# Reading a Nanobody Interface, Swap by Swap

Target, an Rrf2 family transcriptional regulator from Chloroflexota: MFEISRRADYAVRTMLALGELEEDQRMLAKDVARQMGVPQPFLHKIVADLVNANLVKTFSGPKGGLKIARDAQDINLLNILEAIEGPICINICLQRPKECLRDAICPAHGLWGRLQANIVQQLQQATLSSLVAEAIQLRIKPNRLTNDSQFFDEEEHGRIELQDVQPLSS

Starting binder, a nanobody, numbered sequentially along the chain shown: QVQLVESGGGLVQPGGRLRLSCAASGFDFEFSVLQWYRQSPGTERELVAAIGVGGKYLDYGDSVKGRFTISRDNAKTTVYLEMNSLKPEDTATYYCSATDYFPRYWGRGTQVTVSS

Predicted starting complex, target first:
Amino acid sequence: MFEISRRADYAVRTMLALGELEEDQRMLAKDVARQMGVPQPFLHKIVADLVNANLVKTFSGPKGGLKIARDAQDINLLNILEAIEGPICINICLQRPKECLRDAICPAHGLWGRLQANIVQQLQQATLSSLVAEAIQLRIKPNRLTNDSQFFDEEEHGRIELQDVQPLSS
Amino acid sequence: QVQLVESGGGLVQPGGRLRLSCAASGFDFEFSVLQWYRQSPGTERELVAAIGVGGKYLDYGDSVKGRFTISRDNAKTTVYLEMNSLKPEDTATYYCSATDYFPRYWGRGTQVTVSS
């Protein structure tokens, strides 16, 4: 079963919070943790990984804190995930090609390669700037949940009743 | 405790101007998305304007674009709505709202009445 790690999910939340800031704004790690529901013990290590990947800068002093290191349109979801997890690899035969003697004749090996290329491409197309814009929109107009629906009329001019939204992950 | 307190409403002639203020306390104002909503009797509450954390995200209801301006002052923890060229259709109770990622906070509202 394929799933995003908890640390990777928390890193995406961290980058979303920082991506909303103006160029002269900073956000303390404790404020990121509080706003995004990221446990403090995870946040220290996540920030270190994001700094090492040149996605976050840190500043000291009374106006210090965290900010994105590059323009939000130049950061994508692949950059964030790889900063935490390393290069995306969906099957060991793509990562360790000599460990399966059947690679040259295996029809599934080629399929794994094409699936991985498609996943990488989609992650690259998801820019932080577009994700930030969507996150702001969702706080104004949350998505309607199918099985938990309180009805939202999305055709009315921006009018919604905000229902309680669960944290992105615990 | 969280408070959002609107002020600046009143009675005004068509074509007139008003400035609404919403003084906020008890939450992370600097990192919240701020909004103004309005509601007339017998209608559903509608979004008038929203302003993002950094101030560059701005959204306006179609009926108020070009006439209303939302702004925020993080030092005073206050969000404003400048309303120009007011019309009878703008008559409503105006509510200040703030969202961080979880709770949405509401003010008690201030009445704006536009009549000749």

## The site on the target

Rrf2 proteins are bacterial regulators that bind DNA. The site considered here joins helices and loops. Its greasy residues include the target's Leu21, Met27, Met36, Ile136 and Ile140. Among them sit acidic Glu20, Glu22 and Asp31, and basic Arg34 and Arg139. The nanobody meets this surface mainly with its three variable loops, CDR1, CDR2 and CDR3. All structures and binding effects described here come from computation; none has been measured in an experiment.

## CDR1 and CDR2

Problem: Trial 1 makes the swap Asp28Ser in CDR1, trading an acidic side chain for a small polar one. Does binding depend on that charge?

Solution: The swap is predicted to be neutral, and the starting design remains the best design so far. Asp28 forms a salt bridge with the target's Arg34 and a hydrogen bond to its Gln35; Ser28 has no steady contact. The binder shifts, and the backbone of Phe31 gains a hydrogen bond to Gln35, which may offset part of the loss.

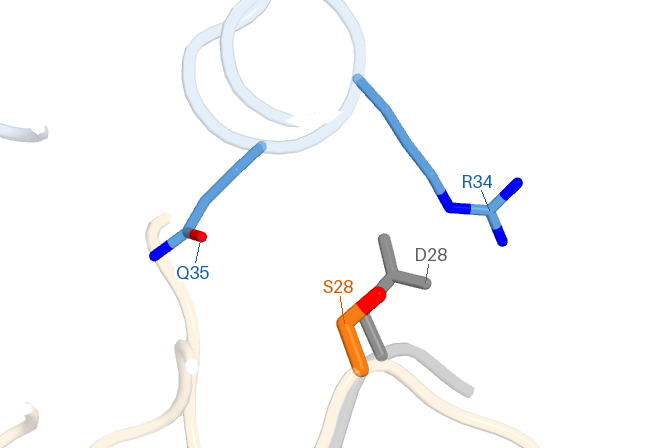
Asp28Ser, with the old side chain in gray, the new one in orange and the target's Arg34 and Gln35 in blue. Dashes in these pictures mark polar contacts in a single prediction; only those that persist from model to model count as bonds in the text.

Problem: Trial 2 makes the swap Gly54Asp in CDR2. What happens when a residue with no side chain gains an acidic one?

Solution: It is predicted to diminish binding, so the swap is dropped. Gly54 pairs backbone to backbone with the target's Glu20, while the model finds no reliable placement for Asp54. A likely reason is repulsion between like charges, since Glu20 and Glu22 are both acidic.

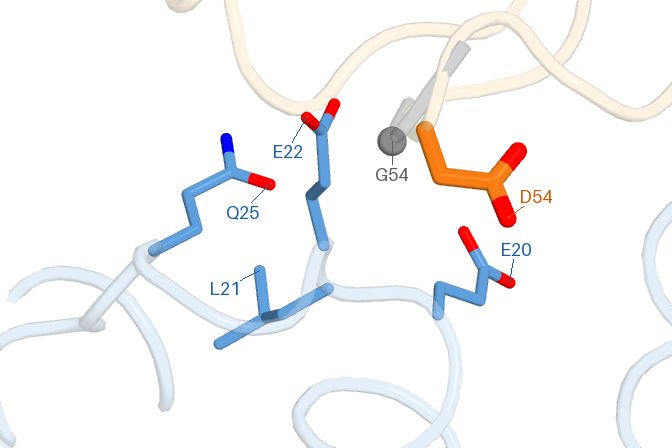
Gly54Asp, with the target's Glu20, Leu21, Glu22 and Gln25.

Problem: Trial 3 makes the swap Tyr57Arg, also in CDR2. Can a long, charged side chain stand in for an aromatic one?

Solution: The variant is predicted to bind more weakly, and the starting design is kept. Tyr57 rests against the target's Ile136, Gln137 and Ile140; Arg57 is not placed with confidence. Arginine's charge probably suits the two isoleucines less well than an aromatic ring does.

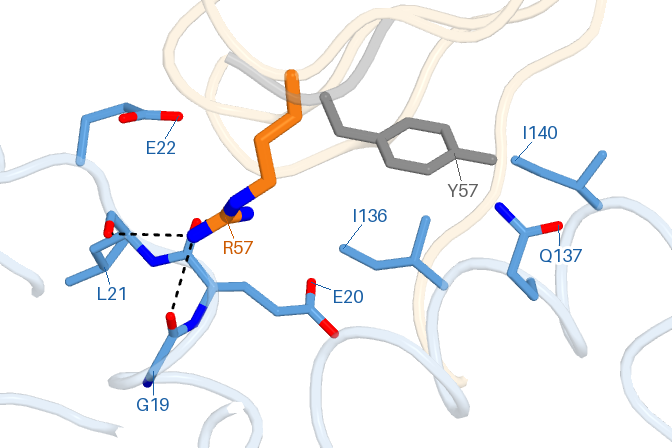
Tyr57Arg, with the target's Gly19, Glu20, Leu21, Glu22, Ile136, Gln137 and Ile140.

## CDR3 and its partner loops

Problem: Trial 4 makes the swap Pro103Asp in CDR3, replacing a rigid residue with an acidic one. Can this matter to the interface?

Solution: It is predicted to boost binding by a large margin, and Asp103 is carried forward. Neither residue touches the target steadily, so any benefit would have to be indirect. The pose shifts: the binder's Phe102 now packs against the target's Met36 and Gly37, and Asp59 hydrogen-bonds to Gln137. Why residue 103 would cause this, the contacts do not show.

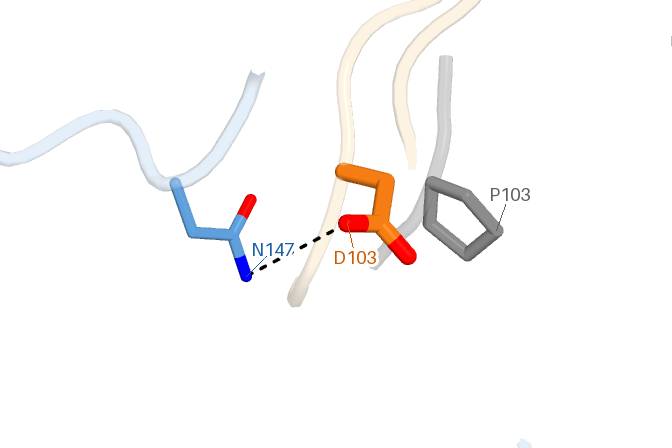
Pro103Asp, with the target's Asn147.

Problem: Trial 5 makes the swaps Asp28Thr/Val53Pro, one in CDR1 and one in CDR2. Does the best design so far tolerate both?

Solution: The pair is predicted to destabilize the complex, and neither swap is kept. Thr28 only grazes the target's Arg34 and Gln35, where Asp28 had a salt bridge and a hydrogen bond. Residue 53 moves its packing from Glu20 to Ile136. The contacts gained by Phe102 and Asp59 in the previous trial also disappear. The two swaps came together, so the blame cannot be divided.

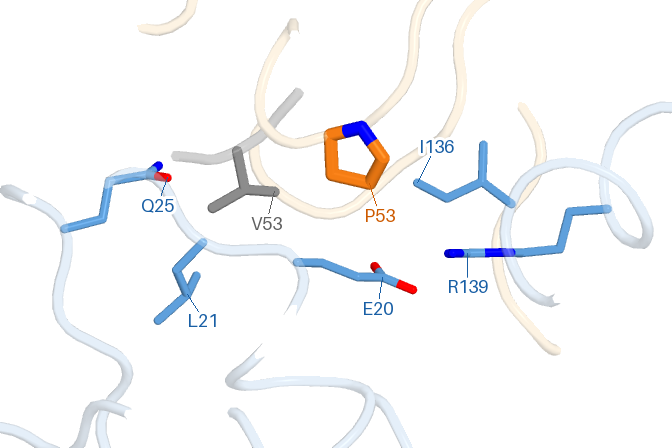
Val53Pro, with the target's Glu20, Leu21, Gln25, Ile136 and Arg139.

Problem: Trial 6 makes the swaps Phe31Asn/Phe102Ser, in CDR1 and CDR3. Can polar side chains replace two aromatic ones?

Solution: Together they are predicted to be deleterious, and the best design so far is unchanged. Phe31 covers the target's Leu21, Met27, Asp31 and Gln35, whereas Asn31 keeps only Met27. Ser102 gains a hydrogen bond to Arg34 but gives up Met36 and Gly37. Lost greasy surface is a plausible cause, though the shifted pose also brings the binder's Asp28 near the target's Asp31, a clash of like charges.

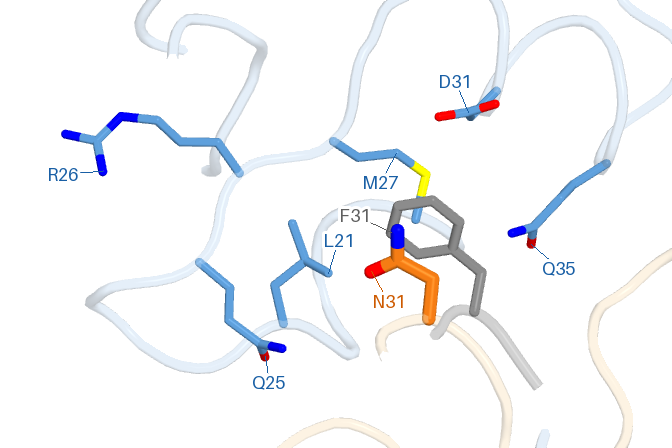
Phe31Asn, with the target's Leu21, Gln25, Arg26, Met27, Asp31 and Gln35.

Problem: Trial 7 makes the swaps Phe31Val/Asp59Asn, in CDR1 and CDR2. Is a smaller greasy residue enough at position 31?

Solution: This pair is predicted to diminish binding severely, and it is set aside. The model gives no trustworthy position for either new residue. Valine stays greasy but is smaller than phenylalanine and lacks its ring, which may leave the Leu21 and Met27 region poorly filled. Asp59Asn also removes a charge, and its share is unknown.

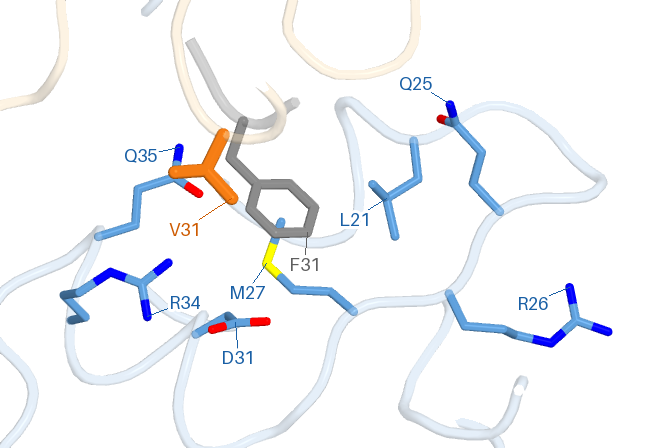
Phe31Val, with the target's Leu21, Gln25, Arg26, Met27, Asp31, Arg34 and Gln35.

Problem: Trial 8 makes the swaps Gly54Tyr/Tyr57Phe, both in CDR2. What if bulk arrives at one position while a hydroxyl leaves the other?

Solution: The double variant is predicted to bind far more weakly, so Gly54 and Tyr57 stay. Neither new side chain is placed with confidence. Tyrosine's size at position 54 could be the trouble, but Phe57 also lacks the hydroxyl of Tyr57, which hydrogen-bonds to the target's Gln137. The trial does not separate them.

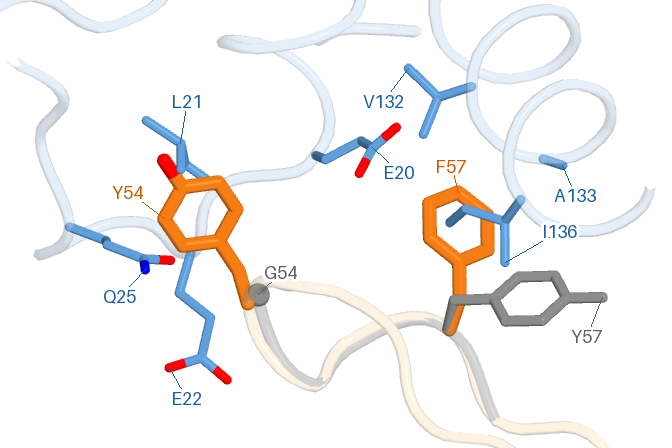
Gly54Tyr/Tyr57Phe, laid onto the earlier design's pose, with the target's Glu20, Leu21, Glu22, Gln25, Val132, Ala133 and Ile136.

## Positions 30 and 54

Problem: Trial 9 makes the swap Glu30Trp in CDR1. Does a large aromatic side chain help here?

Solution: Alone, it is predicted to bind more weakly, and Glu30 remains. Trp30 does pack against the target's Leu21 and Gln25, where Glu30 hardly made contact. Yet Phe31 loses Leu21, and Phe102 loses Met36 and Gly37. The new contact seems to come at the expense of older ones.

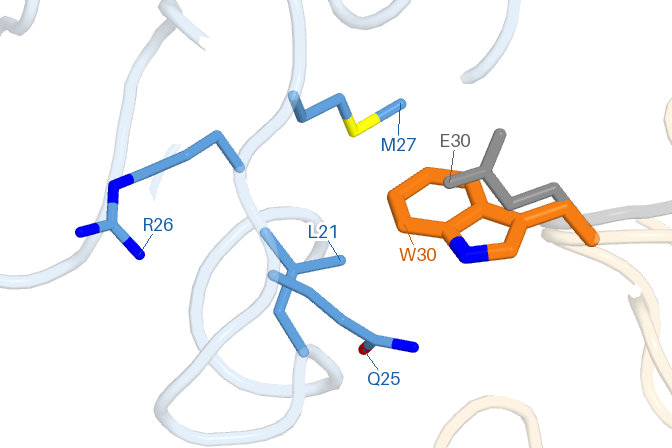
Glu30Trp, with the target's Leu21, Gln25, Arg26 and Met27.

Problem: Trial 10 makes the swap Gly54Ala in CDR2, adding a single methyl group. Is there room for it?

Solution: The swap is predicted to stabilize the complex, and Ala54 joins the best design so far. The backbone pairing with the target's Glu20 survives, and Ala54 also packs against Glu22. Val53 gains Leu21 and Tyr57 gains Val132, although the hydrogen bonds from Tyr57 and Asp59 to Gln137 are lost. A small, uncharged side chain apparently fits.

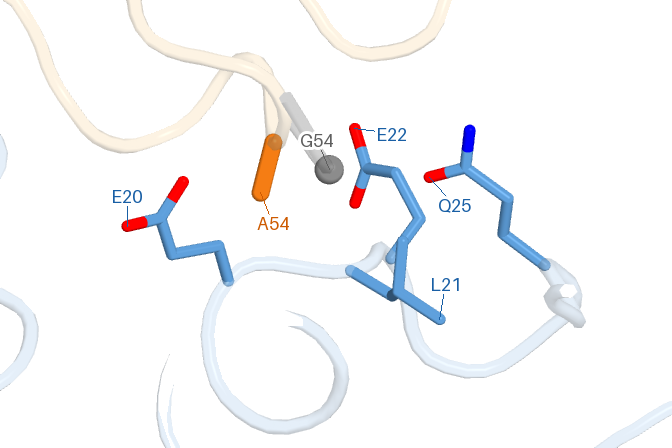
Gly54Ala, with the target's Glu20, Leu21, Glu22 and Gln25.

Problem: Trial 11 makes the swaps Glu30Trp/Asp100Leu, in CDR1 and CDR3. How does tryptophan fare on the new background, with leucine beside it in the same variant?

Solution: The pair is predicted to be beneficial, and both swaps are carried forward. Trp30 packs against the target's Met27 and Asp31, while Phe31 reaches Ala17 and Met36. Leu100, like Asp100, only brushes Gln35 and Arg139. Extra greasy contact may explain the gain, but the trial cannot say whether Trp30 now works because of Leu100, Ala54 or both.

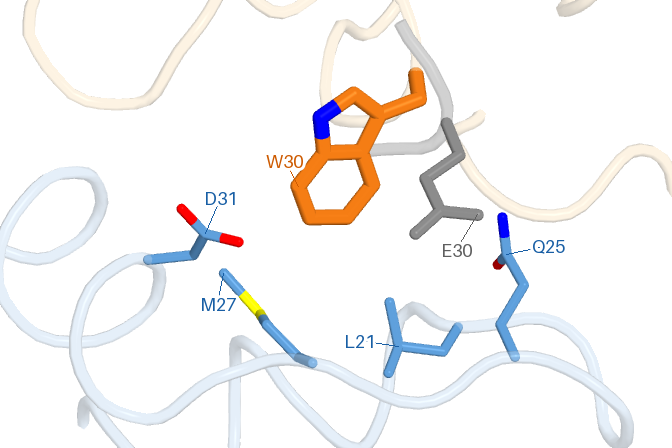
Glu30Trp, with the target's Leu21, Gln25, Met27 and Asp31.

## Tyr101 with CDR2

Problem: Trial 12 makes the swaps Asp59Trp/Tyr101Glu, in CDR2 and CDR3. Can an acidic residue take over from Tyr101?

Solution: Binding is predicted to drop sharply, and the pair is rejected. Tyr101 hydrogen-bonds to the target's Glu20 and packs on Glu20, Met36 and Arg139; neither replacement settles into a dependable pose. Glu101 might repel Glu20, but the bulky Trp59 could be at fault too.

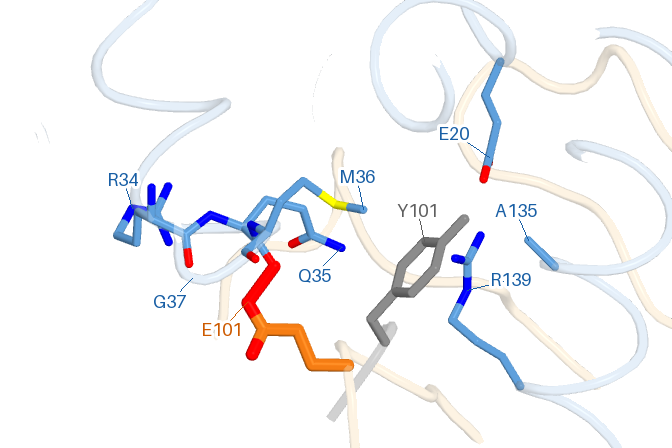
Tyr101Glu, with the target's Glu20, Arg34, Gln35, Met36, Gly37, Ala135 and Arg139.

Problem: Trial 13 makes the swaps Tyr57Trp/Tyr101His, again in CDR2 and CDR3. Is it enough to keep a ring at both positions?

Solution: The variant is predicted to be strongly deleterious, and both tyrosines stay. Tyr57 packs on the target's Val132 and Ile136, and Tyr101 has the contacts just described; the model places neither new ring confidently. Size and polarity change along with each ring, so aromaticity alone may not suffice.

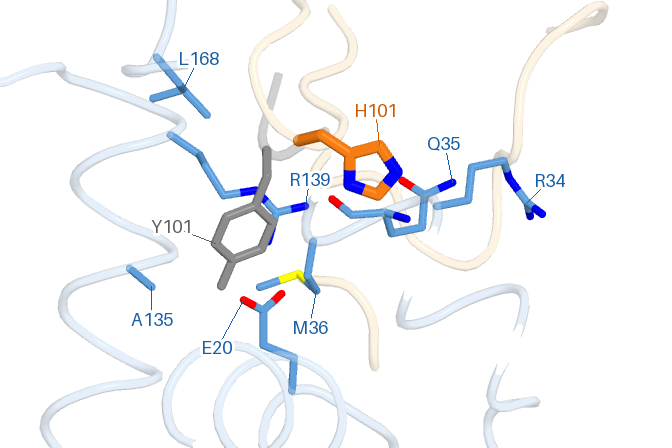
Tyr101His, laid onto the earlier design's pose, with the target's Glu20, Arg34, Gln35, Met36, Ala135, Arg139 and Leu168.

## Positions 30, 55 and 103

Problem: Trial 14 makes the swaps Trp30Glu/Asp103Asn, in CDR1 and CDR3. What follows when position 30 turns acidic again and position 103 loses its charge?

Solution: The pair is predicted to bind more weakly, so Trp30 and Asp103 are retained. Glu30 makes a backbone hydrogen bond to the target's Gln25 but loses the packing on Met27 and Asp31, and Phe31 loses Ala17 and Met36. Less greasy contact is a reasonable explanation. Residue 103 touches nothing steadily in either form, so its part is unclear.

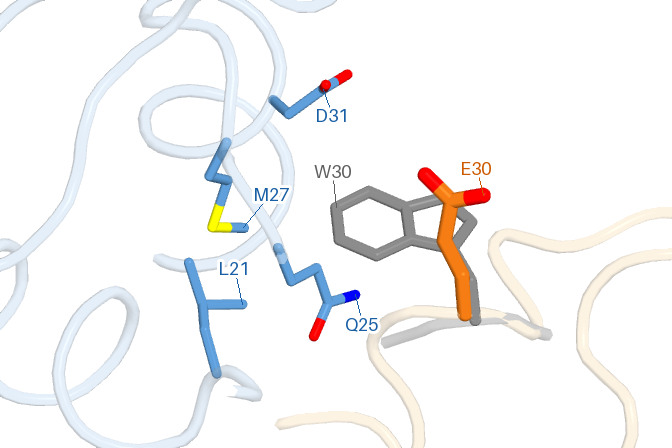
Trp30Glu, with the target's Leu21, Gln25, Met27 and Asp31.

Problem: Trial 15 makes the swaps Gly55Arg/Asp103Ser, in CDR2 and CDR3. Does a basic side chain suit position 55?

Solution: Together the swaps are predicted to boost binding, and both enter the best design so far. Arg55 keeps the backbone hydrogen bond to the target's Glu22 and adds a salt bridge to it, a natural match of opposite charges. Ser103 merely grazes Phe151, and the side chain of Thr99 gains a hydrogen bond to the backbone of Arg139. The salt bridge is a likely contributor, not a proven one.

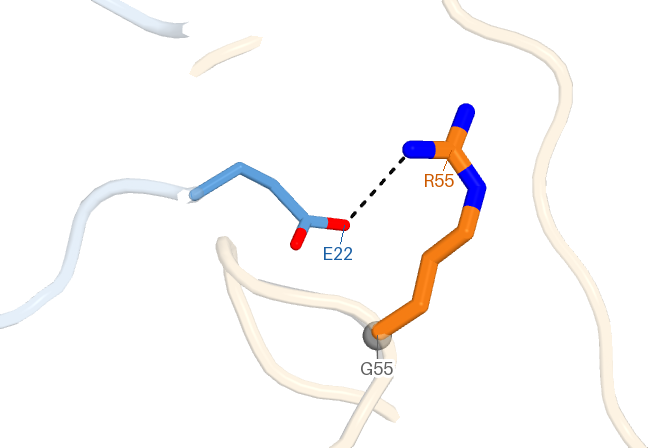
Gly55Arg, with the target's Glu22.

## What this target wants from a binder

The overall best design carries Glu30Trp/Gly54Ala/Gly55Arg/Asp100Leu/Pro103Ser and is predicted to bind far more tightly than the start: QVQLVESGGGLVQPGGRLRLSCAASGFDFWFSVLQWYRQSPGTERELVAAIGVARKYLDYGDSVKGRFTISRDNAKTTVYLEMNSLKPEDTATYYCSATLYFSRYWGRGTQVTVSS

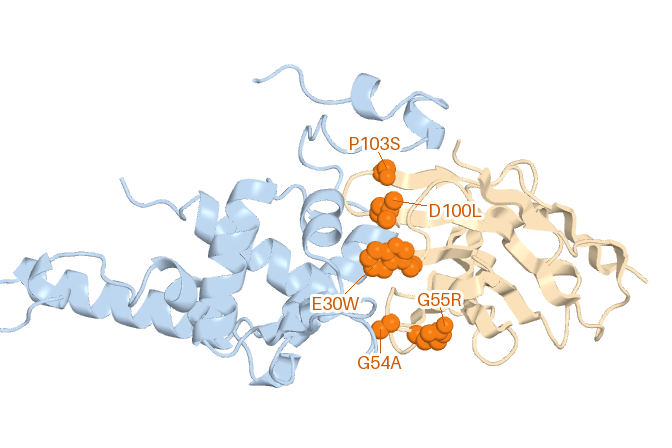
The whole complex, with the target in pale blue, the binder in pale orange and the side chains that differ from the start as orange spheres.

The predictions favor aromatic side chains at the center of the interface. Phe31 covers the target's Leu21, Met27 and Met36, Tyr57 meets Val132 and Ile136, and Tyr101 joins Glu20, Met36 and Arg139. No replacement tried at these positions is predicted to help, though only Tyr57Arg was tested alone. Phe102 also looks worth keeping, on thinner evidence.

Position 54 favors a small, uncharged residue: alanine is predicted to improve on glycine, aspartate to do worse, and tyrosine failed only in company. Next to it, a basic residue at 55 can answer the target's acidic Glu22.

Position 30 depends on context. Tryptophan is predicted to hurt alone on an earlier background, yet to help alongside Leu100 once Ala54 is present. Position 28 seems forgiving, since losing its salt bridge to Arg34 is predicted to be neutral in the starting design. At 103, leaving proline for aspartate brings a large predicted gain, and serine is acceptable alongside Arg55, for reasons the contacts do not reveal.

What the predictions advise against is acidic charge at position 54, near Glu20 and Glu22, a charged residue in place of Tyr57, and new bulk that costs Phe31 or Phe102 their contacts.